# Side-chain replacements in a minibinder for a DUF3800 protein

The target was a DUF3800 domain-containing protein from a Chloroflexota bacterium, possibly a single domain of it.

Target sequence: MTNKRYFYVDETGQDTQGELFIVAVVVTSDQIDEWRRTCEEIERVSRKGKVKWRLTPRDRQLAYMQLILQNPMFVGHLTFALYKSSQGYVDLTVEAIALAIRQTGNEGNNVVSVDGLPKQRWQDYARWIRQRGAKVEKVRGVRREENDSLIRLADALCGFVRAAHEGQPEMKMLFDVAVKRQTIKQLRV

Starting minibinder, 63 residues: MEREKRIKLLEFLISIYKKVKSDDSVSDELKEAVRRFVMRYLFYVAAFYLNPKEFIKYWSQLQ

Predicted starting complex, target first:
Amino acid sequence: MTNKRYFYVDETGQDTQGELFIVAVVVTSDQIDEWRRTCEEIERVSRKGKVKWRLTPRDRQLAYMQLILQNPMFVGHLTFALYKSSQGYVDLTVEAIALAIRQTGNEGNNVVSVDGLPKQRWQDYARWIRQRGAKVEKVRGVRREENDSLIRLADALCGFVRAAHEGQPEMKMLFDVAVKRQTIKQLRV
Amino acid sequence: MEREKRIKLLEFLISIYKKVKSDDSVSDELKEAVRRFVMRYLFYVAAFYLNPKEFIKYWSQLQ
Repeated sequence: MTNKRYFYVDETGQDTQGELFIVAVVVTSDQIDEWRRTCEEIERVSRKGKVKWRLTPRDRQLAYMQLILQNPMFVGHLTFALYKSSQGYVDLTVEAIALAIRQTGNEGNNVVSVDGLPKQRWQDYARWIRQRGAKVEKVRGVRREENDSLIRLADALCGFVRAAHEGQPEMKMLFDVAVKRQTIKQLRV
Repeated sequence: MEREKRIKLLEFLISIYKKVKSDDSVSDELKEAVRRFVMRYLFYVAAFYLNPKEFIKYWSQLQ
């Protein structure tokens, strides 16, 4: 029971109406509580706290991401997919999750947590992910009340990647360094 | 050599900010503008030259 992989998923960019859609997939080990504690400490030190990315002051956004990207725990575990000129956001999200599982997951021991996914869709997402050749044990939604630091990391990763691609200079600089160091990985077919 | 020069300039800029912060004749707007300028330089230096402990040290001085 120690070989589970946990996938925390968020997305952004529906407001761009297909111009830019980003799915972030944070891939953890079975030591998920240590990961949560590490994220919580970084939230405290950066002074980001539990605030959503879009409501967090820019200097705190940058401090949070700097500390995340410098921590060896996350190297190779921060993944994203980027889609342009595409709508079909559910399909794109499922594709990104399937890519992440195929590239980083375990045989049959992959648990997916999707930000705000309603219960009615949990089995549908699992089926659609499997149809794309990815083995998933369980798909669930994460509710706001769960107060989960790993879903907040996925939220931040979405915001960070979007900010970098929209050309914010400090975000782009950190992003380019992170990609070069393979701390962040773009999922590609 | 490049790292040491960047860190020395960062420390100098932080020392300037601390003097500005404590000077009651300086407007709050100007104090914040100086803080933001030094913060931008901190993030540049951190991206290339600082480990986490160094970053936290300088970040905390600008809060």

The site was almost entirely helical. It comprised the target's Val45, Ser46 and loop residue Arg47, a stretch from Asp59 to Gln70, and another from Glu170 to Arg181. The binder met it with its second and third helices and adjoining loops.

All structures and binding outcomes here came from computation, not experiment. Each mutant was built from, and compared with, the best design so far, called the reference.

## I56M

The I56M mutant was expected to be a weaker binder than the starting design. Ile56, in the binder's third helix, had rested against the target's Val45 and Leu67, and with methionine the complex could not be placed reliably. Both side chains are hydrophobic, so the compact, branched shape of isoleucine probably mattered. Ile56 stayed.

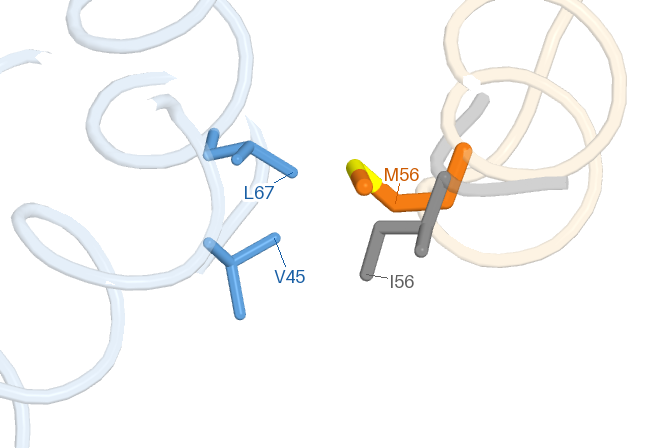
I56M beside target Val45 and Leu67, with the old side chain gray, the new one orange and target residues blue. The close-ups each come from a single predicted structure, whose polar contacts are dashed; the text goes by what most predictions agree on, which may be fewer bonds.

## F43R

With F43R, a much weaker binder was expected. Phe43, in the second helix, had covered the target's Leu62 and Ala63, whereas the mutant had no dependable binding geometry. A flexible, charged side chain was probably a poor substitute for a flat ring on this nonpolar patch. The replacement was dropped.

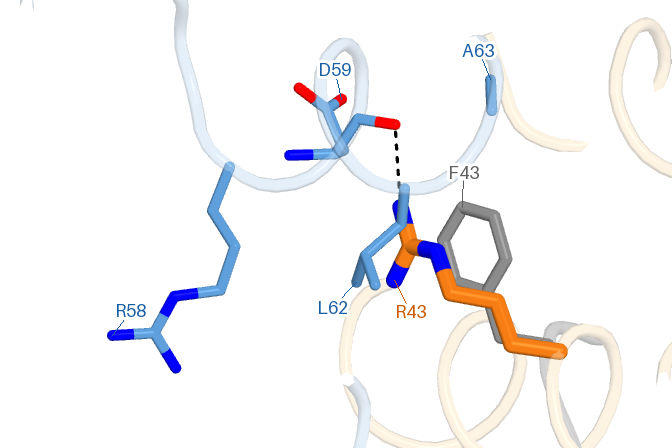
F43R with target Arg58, Asp59, Leu62 and Ala63.

## R40L, F48V, P52I and F55I

Together, R40L, F48V, P52I and F55I were expected to give a far weaker binder. In the reference, Arg40 formed a salt bridge with target Glu170, Phe48 lay against Met173 and Val177, Pro52 met Gln70, and Phe55 covered Ala63, Gln66 and Leu67. The mutant's placement was uncertain. Removing a charge and two rings plausibly cost both attraction and surface coverage, but no single replacement could be blamed. None was kept.

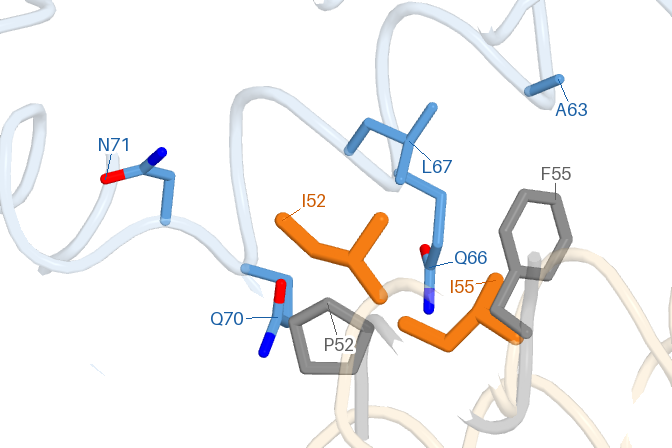
F55I and P52I with target Ala63, Gln66, Leu67, Gln70 and Asn71.

## A46G

A46G was expected to make a stronger binder. Ala46, late in the second helix, had leaned on target Gln66 and hydrogen-bonded to it through its backbone. Glycine gave up the packing, kept that bond and added a backbone bond to target Gln70. Removing the methyl group may have let the main chain settle closer to these glutamines. This mutant became the reference.

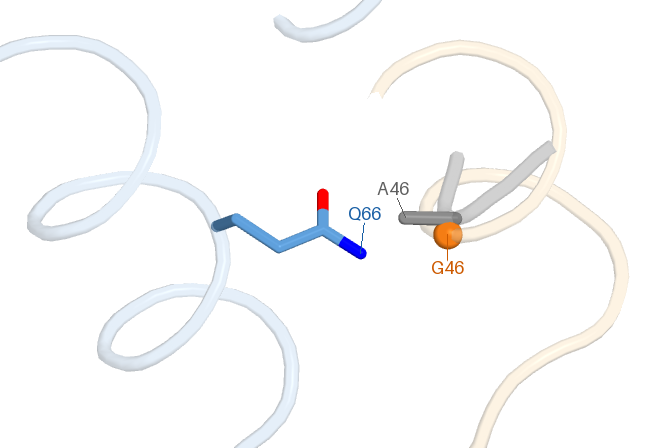
A46G beside target Gln66.

## F55Y

The expectation for F55Y was a much weaker binder. Phe55, in the third helix, had sat against the target's Ala63, Gln66 and Leu67, and tyrosine yielded no trustworthy arrangement of the complex. Since the only difference was a hydroxyl, the ring may have occupied a snug space with no room or hydrogen-bond partner for one. Phe55 was retained.

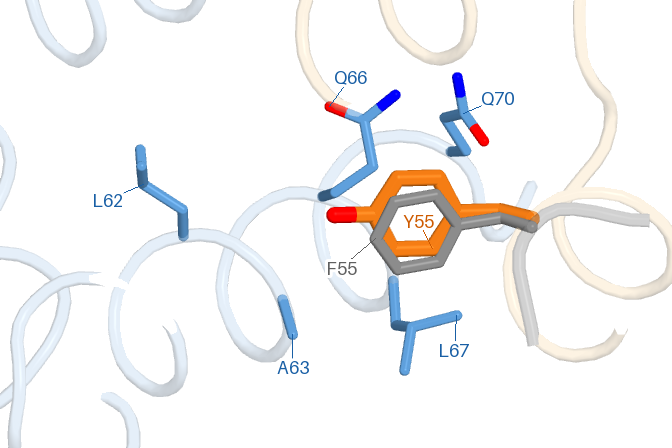
F55Y among target Leu62, Ala63, Gln66, Leu67 and Gln70.

## I56W

The I56W mutant was expected to be a far weaker binder. Isoleucine's contacts with target Val45 and Leu67 gave way to an unresolved binding mode. Taken with I56M, this suggested a spot suited to a short, branched side chain, tolerating a longer one poorly and a bulky ring even less. The reference was unchanged.

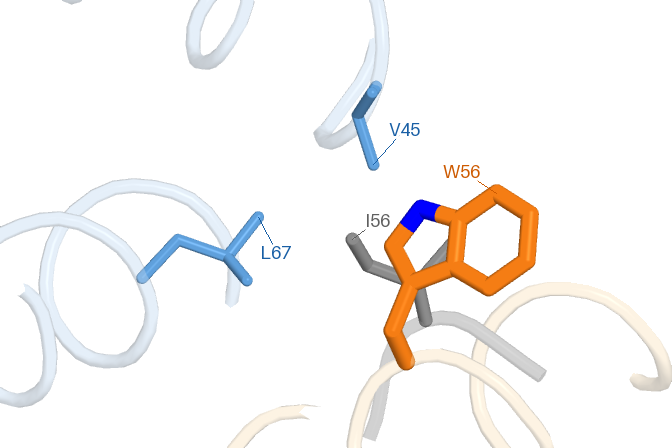
I56W next to target Val45 and Leu67.

## M39L

A stronger binder was expected from M39L. Met39, in the second helix, had only grazed target Asp59, while leucine settled against it. Leucine cannot pair with the charge, so any gain probably came from a closer fit against the aspartate, perhaps helped by leucine's lower flexibility. Leu39 was carried forward.

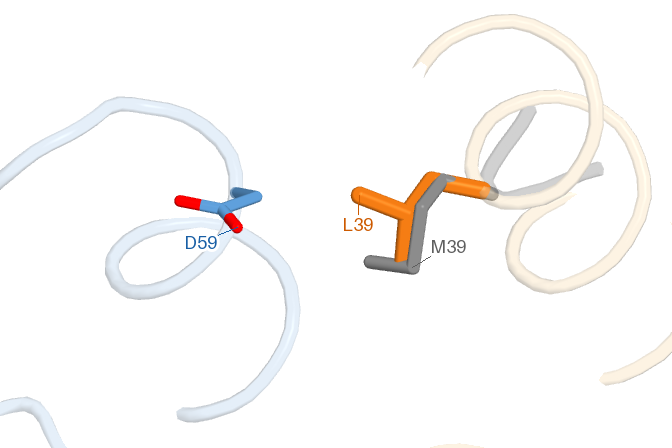
M39L beside target Asp59.

## L9M, G46A, N51T and W59Y

The mutant combining L9M, G46A, N51T and W59Y was expected to be a weaker binder. Binder position 9 made no lasting target contact with either residue, and position 51 still only brushed target Gln70. Restoring Ala46 brought back packing on target Gln66 but removed the backbone bond to Gln70.

The binder's Trp59 had spanned the target's Ser46, Asp59, Arg60 and Ala63 and hydrogen-bonded to the Val45 backbone. Tyrosine covered only Ser46 and Ala63, and its bond moved to the Ser46 backbone. The smaller ring and the restored methyl may both have contributed. The set was discarded.

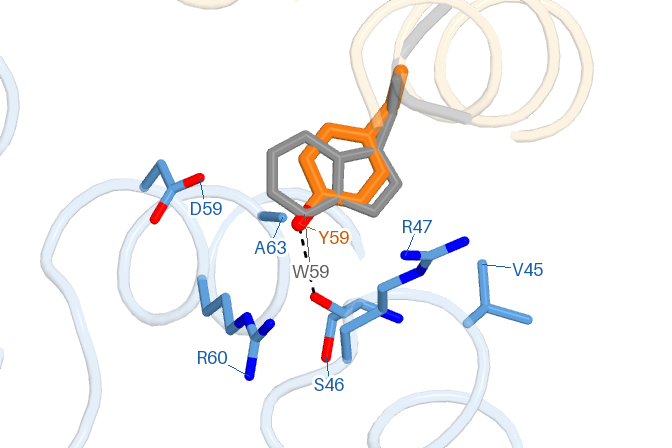
W59Y with target Val45, Ser46, Arg47, Asp59, Arg60 and Ala63.

## L39Y, R40P, F43I and W59L

L39Y, R40P, F43I and W59L were jointly expected to produce a weaker binder. Tyr39 stayed against target Asp59 and added a hydrogen bond to its backbone. Pro40 touched target Glu170 but could not form arginine's salt bridge, and proline tends to strain a helix. Ile43 met target Leu62 and Leu174, where phenylalanine had covered Asp59, Leu62 and Ala63.

Leu59 kept only target Ala63 from tryptophan's broad footprint, although the binder's Gln63 picked up a bond to the target's Val45 backbone. The new bonds apparently did not offset the other changes, and none of the replacements was adopted.

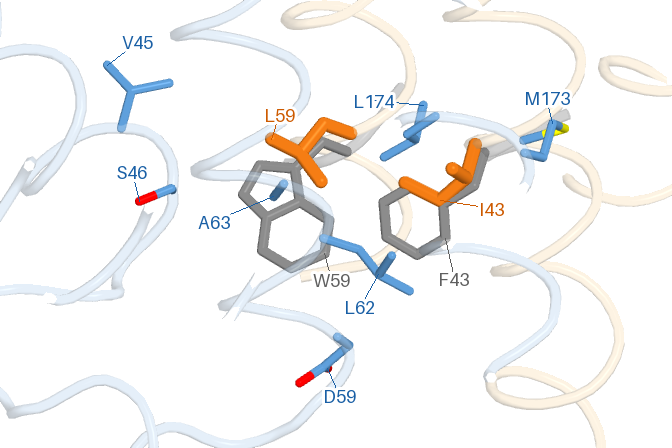
W59L and F43I with target Val45, Ser46, Asp59, Leu62, Ala63, Met173 and Leu174.

## P52T

P52T was expected to leave binding about the same. Pro52, at the start of the third helix, had rested on target Gln70, whereas threonine only skimmed Leu67 and Gln70. The binder's Gly46 also lost its bond to Gln70, so neither that bond nor the proline contact seemed essential. The reference kept Pro52.

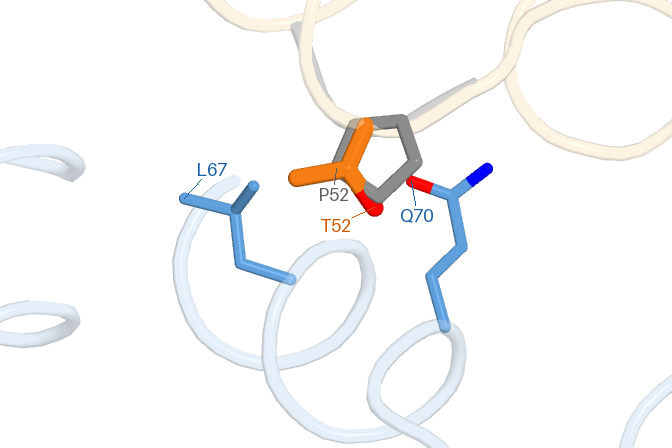
P52T near target Leu67 and Gln70.

## R36K

Neither a stronger nor a weaker binder was expected from R36K. Position 36, in the second helix, made no persistent target contact as arginine or lysine, and the positive charge was conserved. The interface probably had little to respond to, and Arg36 remained.

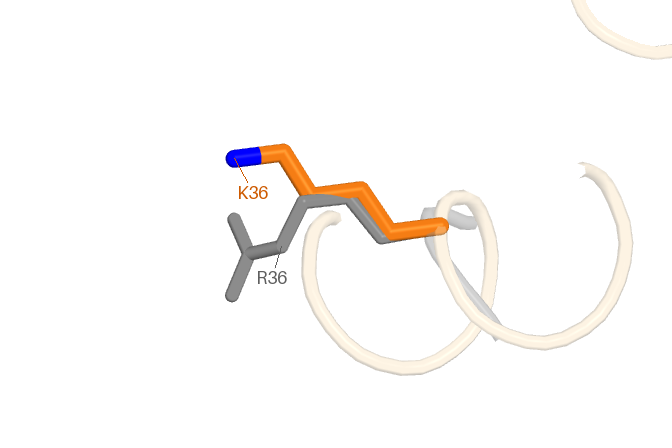
R36K, with no target residue close enough to be drawn.

## A47W

The A47W mutant was expected to be a much weaker binder. Ala47, at the end of the second helix, had hydrogen-bonded to target Arg181 through its backbone. Tryptophan lost that bond and pressed against the target's Gln66, Leu69, Gln70, Leu174, Val177 and Arg181.

Meanwhile, binder Phe48 came away from target Met173, and Pro52 from Gln70. The large ring may have acted as a wedge, making contacts of its own while displacing its neighbours. It was not kept.

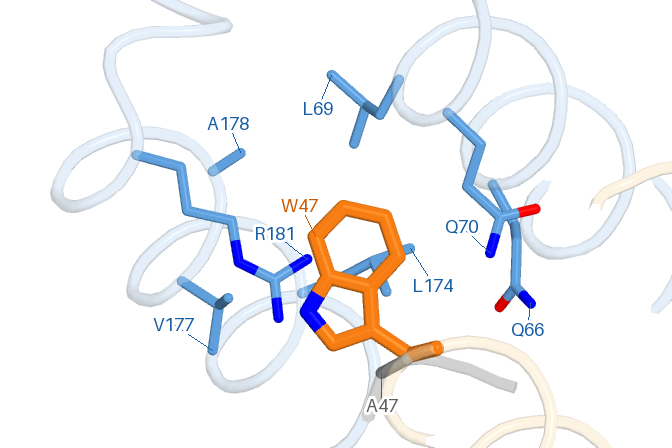
A47W among target Gln66, Leu69, Gln70, Leu174, Val177, Ala178 and Arg181.

## M1S, F12K, F48Y and P52T

Combining M1S, F12K, F48Y and P52T was expected to yield a stronger binder. Binder positions 1 and 12 had no stable target contact before or after. Tyr48 lay against target Met173 and Val177 just as phenylalanine had. Thr52 behaved as it had alone, lightly touching target Leu67 and Gln70 while Gly46 lost its Gln70 bond.

These contacts did not explain the gain. Because P52T alone had been neutral, the other replacements were likelier contributors, but they were never separated. All four entered the reference.

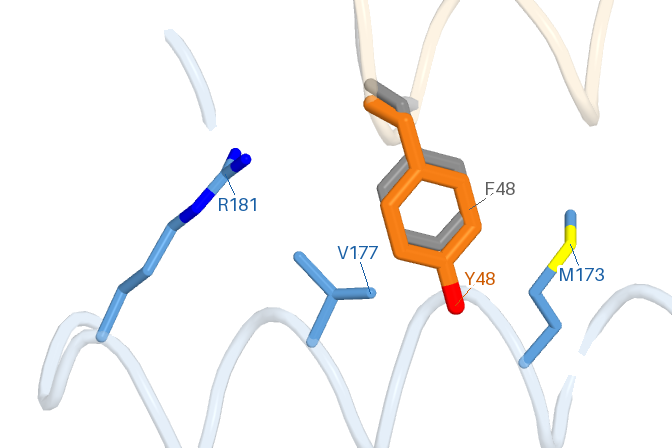
F48Y with target Met173, Val177 and Arg181.

## F43L

For F43L, a far weaker binder was expected. Phe43 had reached the target's Asp59, Leu62 and Ala63, but leucine held only Leu62. Arginine had also fared badly here, and isoleucine had likewise lost Asp59 and Ala63, so the breadth of the ring seemed to matter beyond its hydrophobicity. Phe43 stayed.

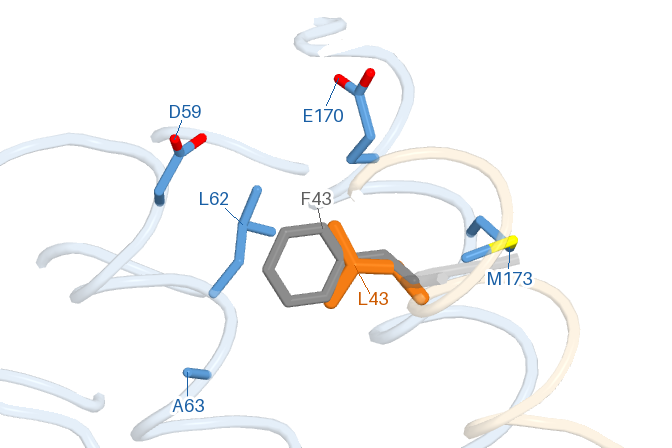
F43L with target Asp59, Leu62, Ala63, Glu170 and Met173.

## Y44W, G46A, A47Q and T52D

The mutant carrying Y44W, G46A, A47Q and T52D was expected to be a much weaker binder. In the reference, Tyr44 and Ala47 both lay against target Met173, Gly46 bonded to Gln66, and Thr52 sat loosely by Leu67 and Gln70. No reliable complex emerged for the mutant. Enlarging three nearby residues may have crowded the end of the second helix, though the new charge at position 52 could also have contributed. All were dropped.

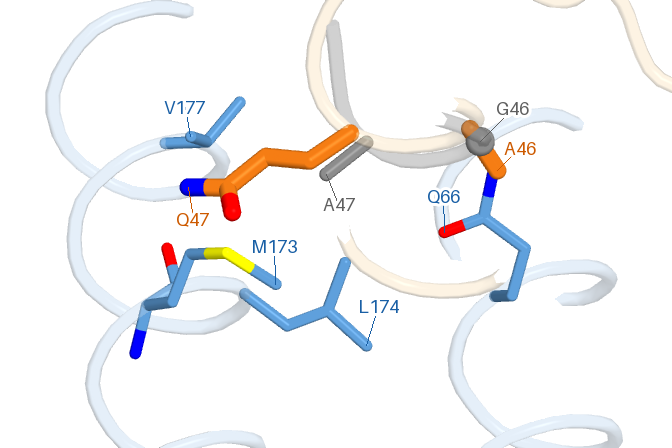
A47Q and G46A, laid onto the reference pose, with target Gln66, Met173, Leu174 and Val177.

## W59T

W59T was expected to give a far weaker binder. Tryptophan, in the third helix, had bonded to the target's Val45 backbone and covered Ser46, Asp59, Arg60 and Ala63. With threonine, the binder's position became uncertain. So short a side chain probably could not span this surface, in line with the reduced coverage by tyrosine and leucine. Trp59 was retained.

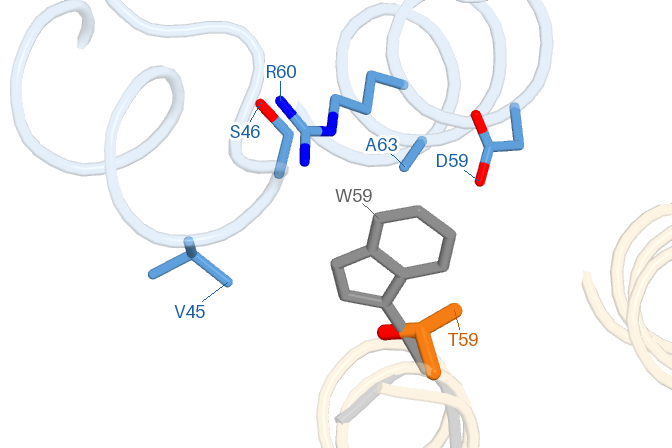
W59T, laid onto the reference pose, with target Val45, Ser46, Asp59, Arg60 and Ala63.

## G46K

A much weaker binder was expected with G46K. Glycine's backbone had bonded to target Gln66, and the lysine mutant could not be positioned with confidence. Alanine had already ranked below glycine, so a long, charged side chain probably obstructed a close main-chain approach. Gly46 stayed.

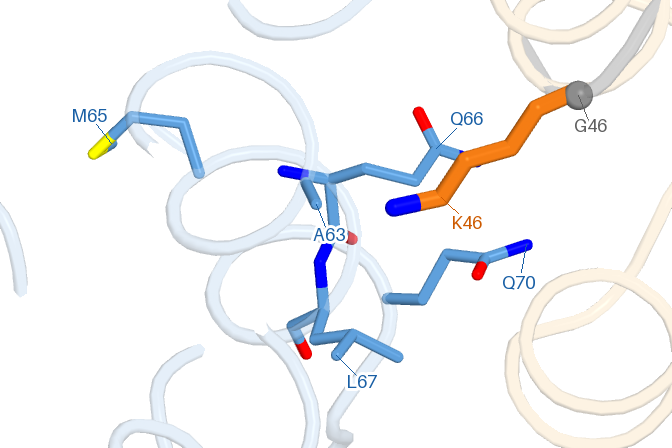
G46K, laid onto the reference pose, with target Ala63, Met65, Gln66, Leu67 and Gln70.

## The resulting design

The best design carried M1S, F12K, M39L, A46G, F48Y and P52T. It was expected to be a far stronger binder than the starting design, and its interface was modelled with confidence.

Final sequence: SEREKRIKLLEKLISIYKKVKSDDSVSDELKEAVRRFVLRYLFYVGAYYLNTKEFIKYWSQLQ

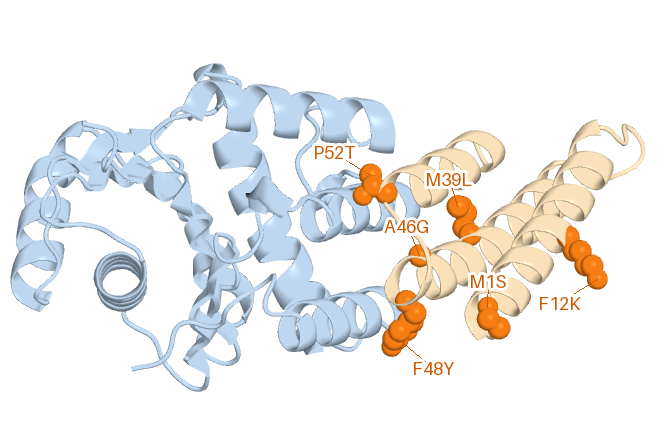
The whole final complex, with the target pale blue, the binder pale orange and side chains that differ from the start as orange spheres.

## What this target wanted from a binder

The predictions favored closely fitted hydrophobic side chains along the target's Asp59 to Leu67 stretch: Phe43 over Leu62 and Ala63, Phe55 over Ala63, Gln66 and Leu67, and the branched Ile56 against Val45 and Leu67. The binder's Trp59 supplied both a broad ring and a hydrogen bond to the target's Val45 backbone. At target Asp59, leucine was preferred to methionine at binder position 39, alongside a salt bridge from Arg35.

Small residues were favored at the end of the second helix, with Gly46 bonding to target Gln66 and Ala47 meeting Met173. Binder Tyr44 also lay on Met173, and either phenylalanine or tyrosine at position 48 covered Met173 and Val177. Position 52 accepted proline or threonine.

The predictions argued against shrinking the rings at binder positions 43 and 59, putting a charge at 43, adding a hydroxyl at 55, lengthening or enlarging 56, and placing bulk at 46 or 47.